# Antibody Fv designs against a Parcubacteria HTH deoR-type domain

The site on this target, an HTH deoR-type domain-containing protein from the Parcubacteria group, posed a problem of mixed chemistry. Helical leucines and a tyrosine lay among lysines, arginines and glutamates, so an antibody Fv had to cover hydrophobic surface while accommodating charges of both signs. Nothing here was measured: every structure and every effect on binding was a computed prediction.

Target: MKANAAKQNRKQKKLEKILGLLNTKGKITNDEVEKLLHVSDATATRYLSALEKEGRIRQVGKTGAGVVYTKV

Starting Fv: VH: QVQLEQSGAEVKKPGSSVKVSCKASGPTLSDNVISWVRQAPGQGLEWMGRIIVEYGEANYAQKFQGRVTFTADKSTATSYMELRSLKSEDTAVYYCARIYVYGLISYMDVWGLGTTVTVSS VL: DIVMTQSPLSLPVIPGEPASISCRSSQSLLGFFGYTYLDWYLQKPGQSPQLLIYLVSNRFSGVPDRFSGSGSGTDFTLTISRVEAEDVGVYYCLQSLNYTRSTFGGGTKLEIK

Predicted starting complex, target first:
């Protein structure tokens, strides 16, 4: 419980940074999330995929280098 | 303060279509998200879908997929819901609602007064 | 689609007494980031719906503190600590785990005895 709560709190803080950037720019890429949060490509992809699955952002373009995510 | 003005009541025959408008007034942003919710007489609320005004991108509840189309004109801050192939079961009050979005916060904070659509022979 | 089940269907109360309304979802409403996407709306007689509570327990601006929300996972409760006559109407829970596929509960009618 306590370890899960601490992990969830760190995840929420990283999420707040992603959403702040999206609110400012209207769009974001995997590379920008990697730089913003200092996380791996896999972690950035996991966060963006979760946001898209939950309907918070939308993917523009197909998978790969041309993918951009826009705010809702 | 944002307000939503809906078009007036409609009486329609089965098999026809109806298009309800929803105009936002006040401080309106082109990236507003509008949802549509209906309520048949004496029944509960039924979520129909939403549209992202900035992109013209809509998502529909499964029940309405193929029969409903949402559109928007961001220059006039007006959204539209068109329901086709009307049946008597489509008799309802149709509401539009603004979905407020800020980070993870997302909720319907502003509602139109509703548009009564009556489908009868 | 996520099915939302409310109980009771009708809830007669005496003014000044507490009331509780239950909402259950067919699957967890817990998102990846640890937020739970359950909201409550009130439709007073003859009116459009209005937001009461978002993300399980947060009161919307202007909502009296006698309204509170609780729950987690699949089980949620709206509590009114002291019912007032102006609280009559139909209460709906709404899940928005995916905002492109929201679903309302069937509603609970709060009425004065």
């Amino acid at each position: 419980m306590k370890a899960n709560a601490a992990k969830q709190n760190r995840k929420q803080k990283k999420l707040e940074k992603i959403l702040g950037l999206l609110n400012t720019k209207g769009k974001i890429t995997n590379d920008e999330v990697e730089k913003l949060l200092h996380v791996s490509d896999a972690t950035a992809t996991r966060y963006l995929s979760a946001l898209e699955k939950e309907g918070r952002i939308r993917q523009v373009g197909k998978t790969g280098a041309g993918v951009v995510y826009t705010k809702v | 303060q944002v307000q939503l003005e809906q078009s007036g009541a409609e009486v329609k025959k089965p098999g026809s279509s109806v298009k309800v408008s929803c105009k936002a007034s006040g401080p309106t942003l082109s990236d507003n998200v509008i949802s549509w919710v209906r309520q048949a007489p004496g029944q509960g609320l039924e979520w129909m879908g939403r549209i992202i005004v900035e992109y013209g991108e809509a998502n529909y509840a499964q029940k309405f997929q193929g029969r409903v189309t949402f559109t928007a004109d961001k220059s006039t801050a007006t959204s539209y819901m068109e329901l086709r192939s009307l049946k008597s079961e489509d008799t309802a009050v149709y509401y539009c609602a603004r979905i407020y979005v800020y980070g993870l916060i997302s909720y319907m904070d502003v509602w139109g007064l509703g548009t009564t659509v009556t489908v009868s022979s | 689609d996520i099915v939302m089940t409310q109980s009771p269907l009708s809830l007669p109360v005496i003014p000044g007494e507490p009331a509780s309304i239950s909402c259950r979802s067919s699957q967890s409403l817990l998102g990846f980031f640890g937020y739970t996407y359950l909201d409550w709306y009130l439709q007073k007689p003859g009116q459009s719906p209005q937001l009461l509570i978002y993300l399980v327990s947060n009161r919307f601006s202007g909502v009296p503190d006698r309204f509170s929300g609780s729950g987690s996972g699949t089980d949620f409760t709206l509590t009114i600590s002291r019912v007032e006559a102006e609280d009559v109407g139909v209460y709906y829970c709404l899940q928005s785990l995916n905002y492109t596929r929201s679903t309302f509960g069937g509603g609970t009618k709060l009425e004065i005895k």

Residues are numbered sequentially along each chain, not by an antibody convention. In the starting model, the light-chain CDR-L1 loop lay against the target's helices, CDR-L3 met target Lys53 to Arg56, CDR-H3 touched target Leu15, and CDR-H2 reached target Arg58 and Val72. Each design was made from, and compared with, the best one so far, called the working design.

1. Following light-chain F32N, the complex showed severely impaired predicted binding. Phe32, in CDR-L1, had packed against target Lys11, Arg46, Tyr47 and Ala50, while its backbone hydrogen-bonded to target Lys11 and Glu54. With asparagine there, the complex could not be modelled with confidence, so no new contacts could be read. A small amide was probably a poor substitute for a ring lying across that much helical surface. The change was dropped.

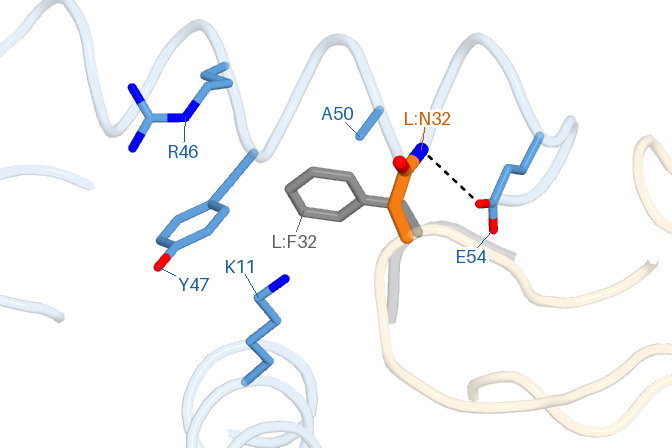
Light-chain F32N beside target Lys11, Arg46, Tyr47, Ala50 and Glu54, with the old side chain in gray, the new one in orange and target residues in blue. Dashes in these pictures mark polar contacts in a single prediction; the description keeps to bonds found in a majority of the models.

2. For the binder carrying light-chain Y37I, predicted association was on par with the working design. Tyr37, in CDR-L1, had hydrogen-bonded to target Glu54 and packed against target Arg56, which isoleucine only grazed. Elsewhere, heavy-chain Arg50 gained a hydrogen bond to the backbone of target Gly55, and heavy-chain Ile52 met target Arg58. Either these compensated or the tyrosine contributed little. Tyr37 stayed.

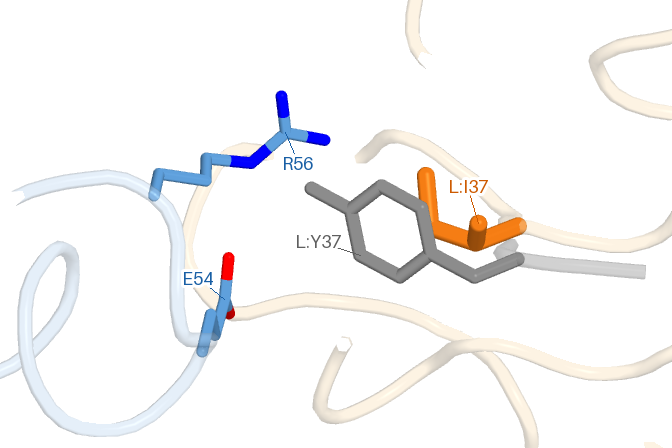
Light-chain Y37I with target Glu54 and Arg56.

3. Light-chain S96Q was predicted to come out level with the working design. Ser96, in CDR-L3, had made only slight contact with target Arg56, whereas Gln96 hydrogen-bonded to it through its backbone. That bond did not use the longer side chain and brought no evident benefit, so the serine was retained.

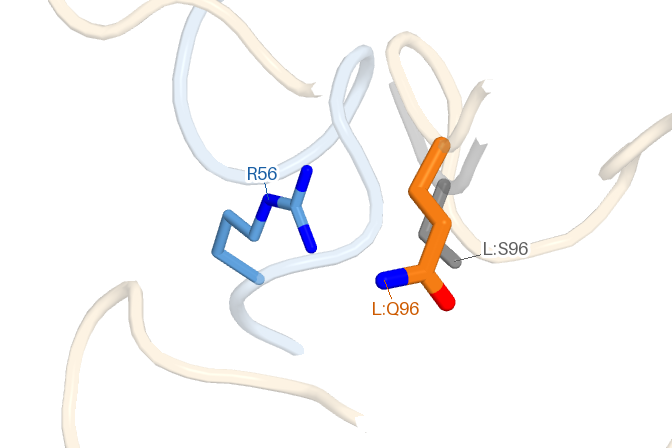
Light-chain S96Q with target Arg56.

4. After light-chain Y35F, the binder showed parity in predicted affinity with the working design. Both rings packed against target Gln12 from CDR-L1, suggesting that the hydroxyl added little at this stage. The change was not adopted.

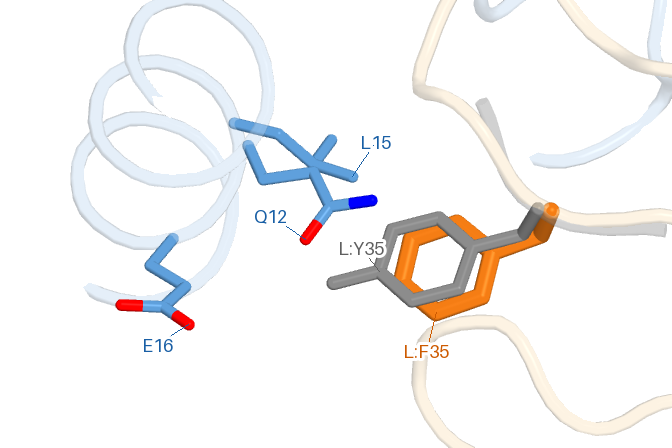
Light-chain Y35F with target Gln12, Leu15 and Glu16.

5. Following heavy-chain G103L, the complex showed improved predicted binding. Gly103, in CDR-H3, had scarcely reached target Leu19, and the new leucine packed against it. Covering one aliphatic side chain with another was the likely benefit. Light-chain Tyr35 also gained packing with target Leu15 and a hydrogen bond to target Glu16, while light-chain Tyr37 lost its bond to target Glu54. This became the working design.

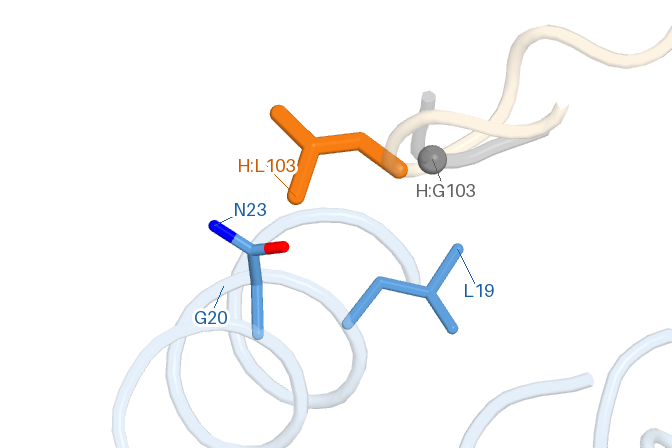
Heavy-chain G103L with target Leu19, Gly20 and Asn23.

6. For the binder carrying heavy-chain R50L, predicted association was strongly disfavored relative to the working design. Arg50, in CDR-H2, had only brushed target Gly55 and Val72, and leucine made no stable contact. Light-chain Tyr35 lost its new contacts with target Leu15 and Glu16, although others formed elsewhere. The arginine's own contacts did not explain so large a drop; it may have supported neighboring loops or supplied a useful charge. Arg50 was kept.

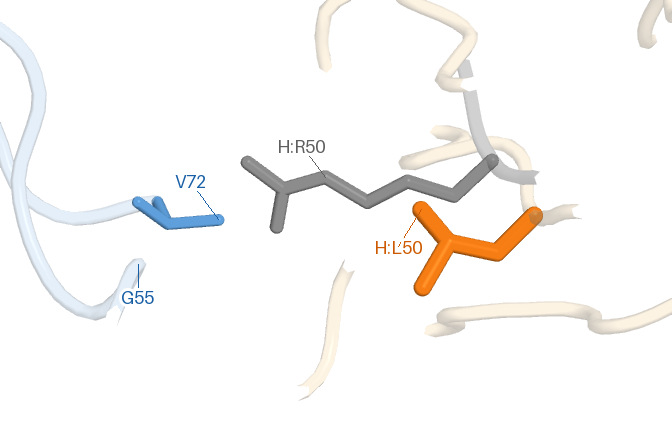
Heavy-chain R50L with target Gly55 and Val72.

7. Light-chain L30F + S96G was predicted to come out behind the working design. In CDR-L1, Phe30 packed against target Gln8, which leucine had only skimmed. Ser96 had by now acquired a backbone hydrogen bond to target Arg56, and Gly96 held no lasting contact. Glycine may have loosened CDR-L3, but the two effects could not be separated. Neither change was carried forward.

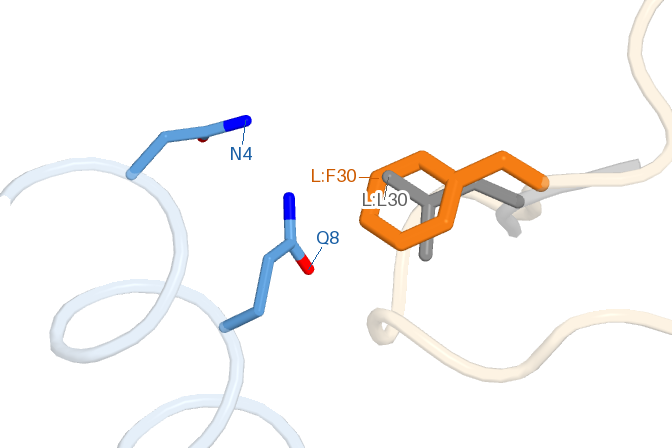
Light-chain L30F, one of this design's two changes, with target Asn4 and Gln8.

8. After light-chain F33N, predicted affinity roughly matched that of the working design. Phe33, in CDR-L1, had packed against target Lys11, Leu15, Tyr47 and Leu51. Asparagine gave all of this up but still made a backbone hydrogen bond to target Gln12. Light-chain Phe32 picked up contact with target Leu15, perhaps making up part of the difference. Despite its extensive contacts, the ring at 33 appeared dispensable, unlike its neighbor. The working design was unchanged.

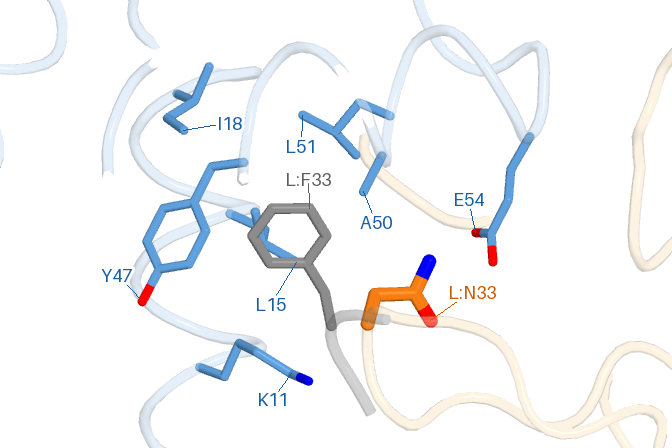
Light-chain F33N with target residues including Lys11, Leu15, Tyr47 and Leu51.

9. Following light-chain L97N, the complex showed impaired predicted binding. Leu97, in CDR-L3, had lightly touched target Glu54 and Arg56, and asparagine retained only the first contact. Adjacent light-chain Asn98 stopped packing against target Glu54. These small differences explained little, though the leucine may have helped shape the loop. It was left in place.

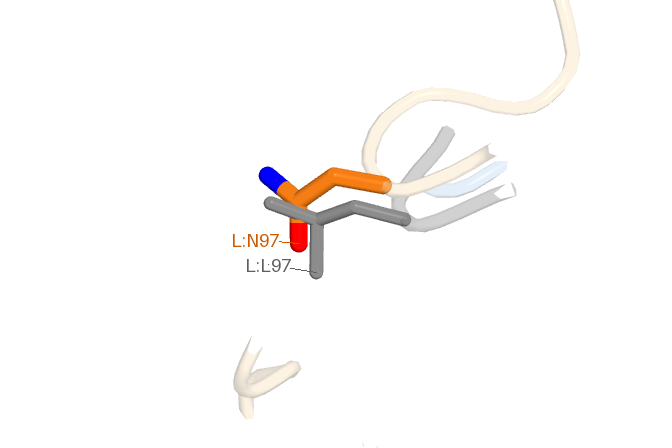
Light-chain L97N, with no target residue near enough to be drawn.

10. For the binder carrying heavy-chain R50L + light-chain L30E, predicted association was disfavored relative to the working design. Leu50 again lacked the arginine's light contacts with target Gly55 and Val72, and Glu30, like the leucine before it, only grazed target Gln8. Hydrogen bonds from light-chain Tyr35 to target Glu16 and from light-chain Tyr99 to target Glu54 were lost. The drop was milder than with R50L alone, but no direct contact of Glu30 accounted for that. Both changes were discarded.

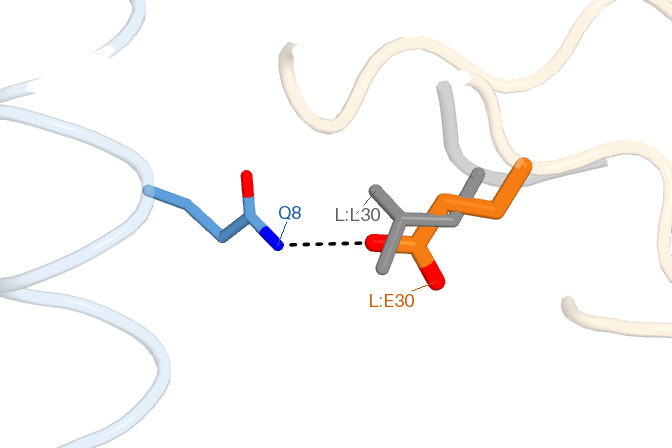
Light-chain L30E, one of this design's two changes, with target Gln8.

11. Light-chain Y37N + Y99R was predicted to fall behind the working design. Tyr37 had both packed against and hydrogen-bonded to target Arg56, and asparagine kept only the bond. In CDR-L3, Arg99 preserved the tyrosine's backbone-to-backbone bond with target Glu54 and packed against target Gly55 and Arg56, but brought its positive charge close to that arginine. Repulsion and lost packing were both plausible causes, and neither change was kept.

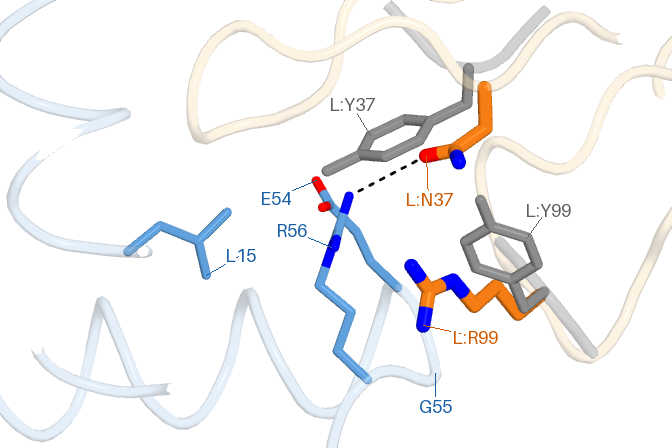
Light-chain Y37N + Y99R with target Leu15, Glu54, Gly55 and Arg56.

12. After light-chain Y99G, the binder showed a gain in predicted affinity over the working design. Glycine gave up the tyrosine's packing against target Arg56 but kept the backbone bond to target Glu54. Light-chain Leu97 gained a backbone hydrogen bond to target Arg56, while light-chain Asn98 lost its packing with target Glu54. Removing the side chain may have let CDR-L3 present its backbone better to the arginine. This became the working design.

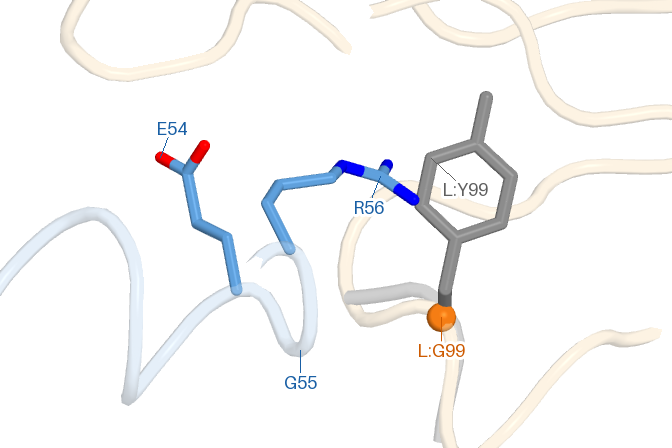
Light-chain Y99G with target Glu54, Gly55 and Arg56.

13. Following light-chain G31S, the complex showed weaker predicted binding. Both glycine and serine made only marginal contact with target Glu54 from CDR-L1. Nearby, light-chain Phe33 exchanged target Tyr47 for Ala50, and light-chain Gly34 lost a backbone bond to target Gln8. Even a small side chain seemed to disturb the loop, which may have needed glycine's conformational freedom. Gly31 stayed.

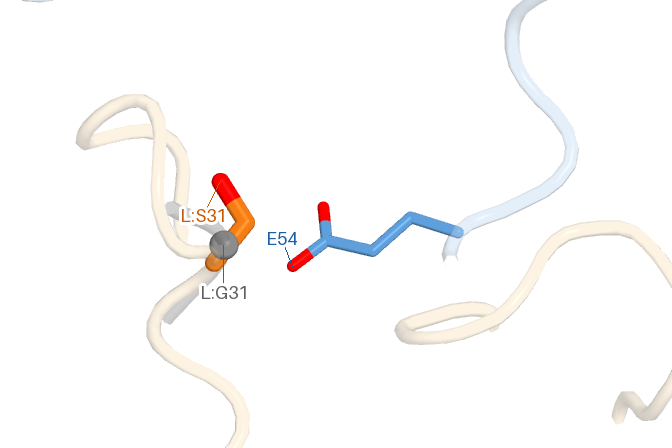
Light-chain G31S with target Glu54.

14. For the binder carrying heavy-chain E57I + light-chain G99F, predicted association was less favorable than for the working design. Glu57, in CDR-H2, had formed a salt bridge with target Arg58. Isoleucine made no stable contact, and heavy-chain Ile52 and Tyr55 also left that arginine. Phe99 kept the backbone bond to target Glu54 and added packing against target Gly55 and Arg56. The broken ion pair, the restored bulk or both could have been responsible. The pair was dropped.

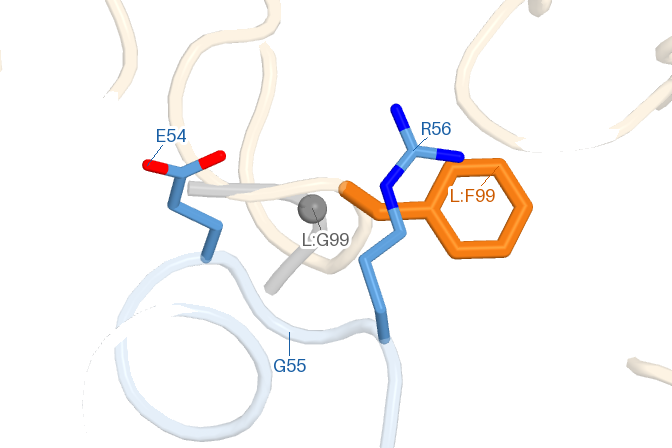
Light-chain G99F, one of this design's two changes, with target Glu54, Gly55 and Arg56.

15. Light-chain F32M was predicted to come out far behind the working design. Methionine packed against target Ala50 and Glu54 and kept the backbone bond to Glu54. It lacked the phenylalanine's packing against target Arg46 and Tyr47 and its backbone bond to target Lys11. Together with the asparagine result, this suggested that the position needed a broad, rigid ring and that hydrophobicity alone was insufficient. Phe32 was retained.

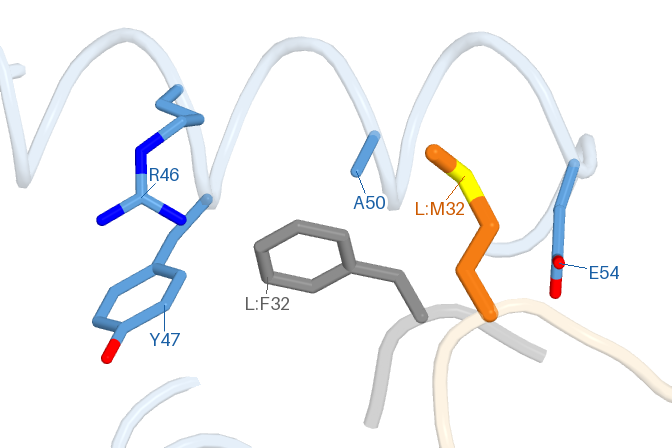
Light-chain F32M with target Arg46, Tyr47, Ala50 and Glu54.

16. After light-chain G31H, the binder showed a large loss in predicted affinity relative to the working design. Histidine packed against and hydrogen-bonded to target Glu54, which glycine had hardly touched, but light-chain Phe32 lost its backbone bond to that glutamate. The new contact apparently came at the expense of its neighbor's. As with serine, a side chain here probably disturbed CDR-L1, and the larger one cost more. The change was not adopted.

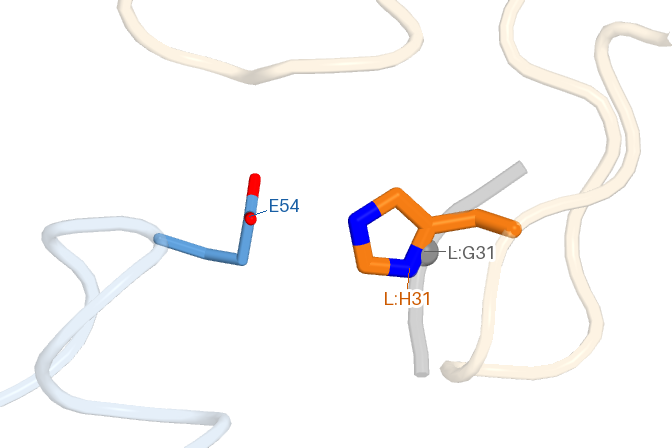
Light-chain G31H with target Glu54.

17. Following heavy-chain I52R + light-chain F33V, the complex showed improved predicted binding. In CDR-H2, Ile52 had packed against target Arg58 and Val72. Arg52 packed against target Lys71 and Val72 and hydrogen-bonded to the Val72 backbone, despite lying near the lysine's like charge. Heavy-chain Arg50 gained a bond to that backbone too. Val33 kept packing against target Leu15 and a backbone bond to target Gln12, shedding the ring's other contacts. A better hold on the target's C-terminal end was a plausible explanation, but neither change was tried alone. Both were carried forward.

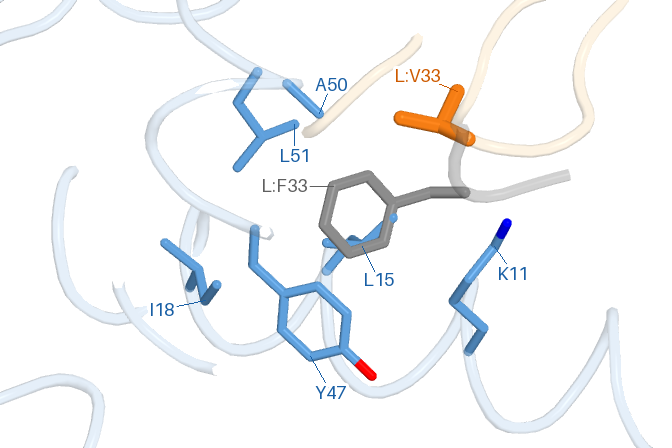
Light-chain F33V, one of this design's two changes, with target residues including Lys11, Leu15, Tyr47 and Leu51.

The best design overall combined heavy-chain I52R + G103L with light-chain F33V + Y99G. It was predicted to bind far better than the starting Fv, and its interface was modelled with confidence.

Final Fv: VH: QVQLEQSGAEVKKPGSSVKVSCKASGPTLSDNVISWVRQAPGQGLEWMGRIRVEYGEANYAQKFQGRVTFTADKSTATSYMELRSLKSEDTAVYYCARIYVYLLISYMDVWGLGTTVTVSS VL: DIVMTQSPLSLPVIPGEPASISCRSSQSLLGFVGYTYLDWYLQKPGQSPQLLIYLVSNRFSGVPDRFSGSGSGTDFTLTISRVEAEDVGVYYCLQSLNGTRSTFGGGTKLEIK

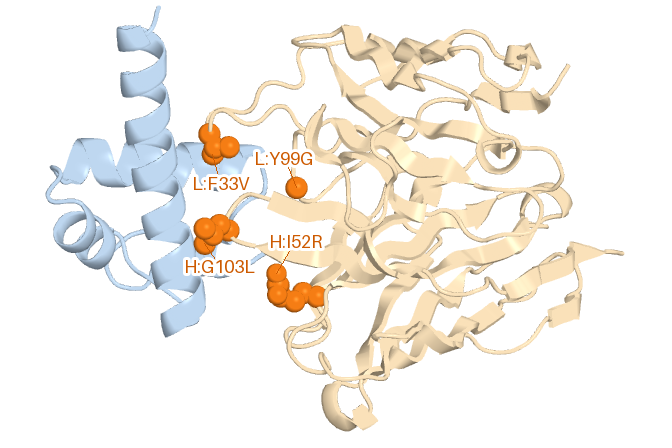
The whole final complex, with the target in pale blue, the binder in pale orange and the side chains that differ from the start as orange spheres.

On the target's helices, the predictions favored an aromatic ring at light-chain 32, against target Lys11, Leu15, Tyr47 and Ala50, with glycine before it at 31. They also favored leucine at heavy-chain 103, which joined heavy-chain Leu104 in covering target Leu19. Light-chain 33 could be smaller, and light-chain 35 and 37 each tolerated a substitution in the starting design.

Around target Glu54 and Arg56, the predictions favored backbone hydrogen bonds from CDR-L3, with leucine at light-chain 97 and glycine at 99. Toward the target's C-terminal end, they favored keeping heavy-chain Arg50. The best model also had heavy-chain Arg52 bonded to the backbone of target Val72, and heavy-chain Asp31 and Glu57 paired with target Lys71 and Arg58 respectively, although those contributions were never isolated.

The predictions argued against a polar or flexible replacement for light-chain Phe32, side chains at light-chain 31, asparagine at light-chain 97 and leucine at heavy-chain 50. Less certainly, they argued against bulk or positive charge at light-chain 99 beside target Arg56.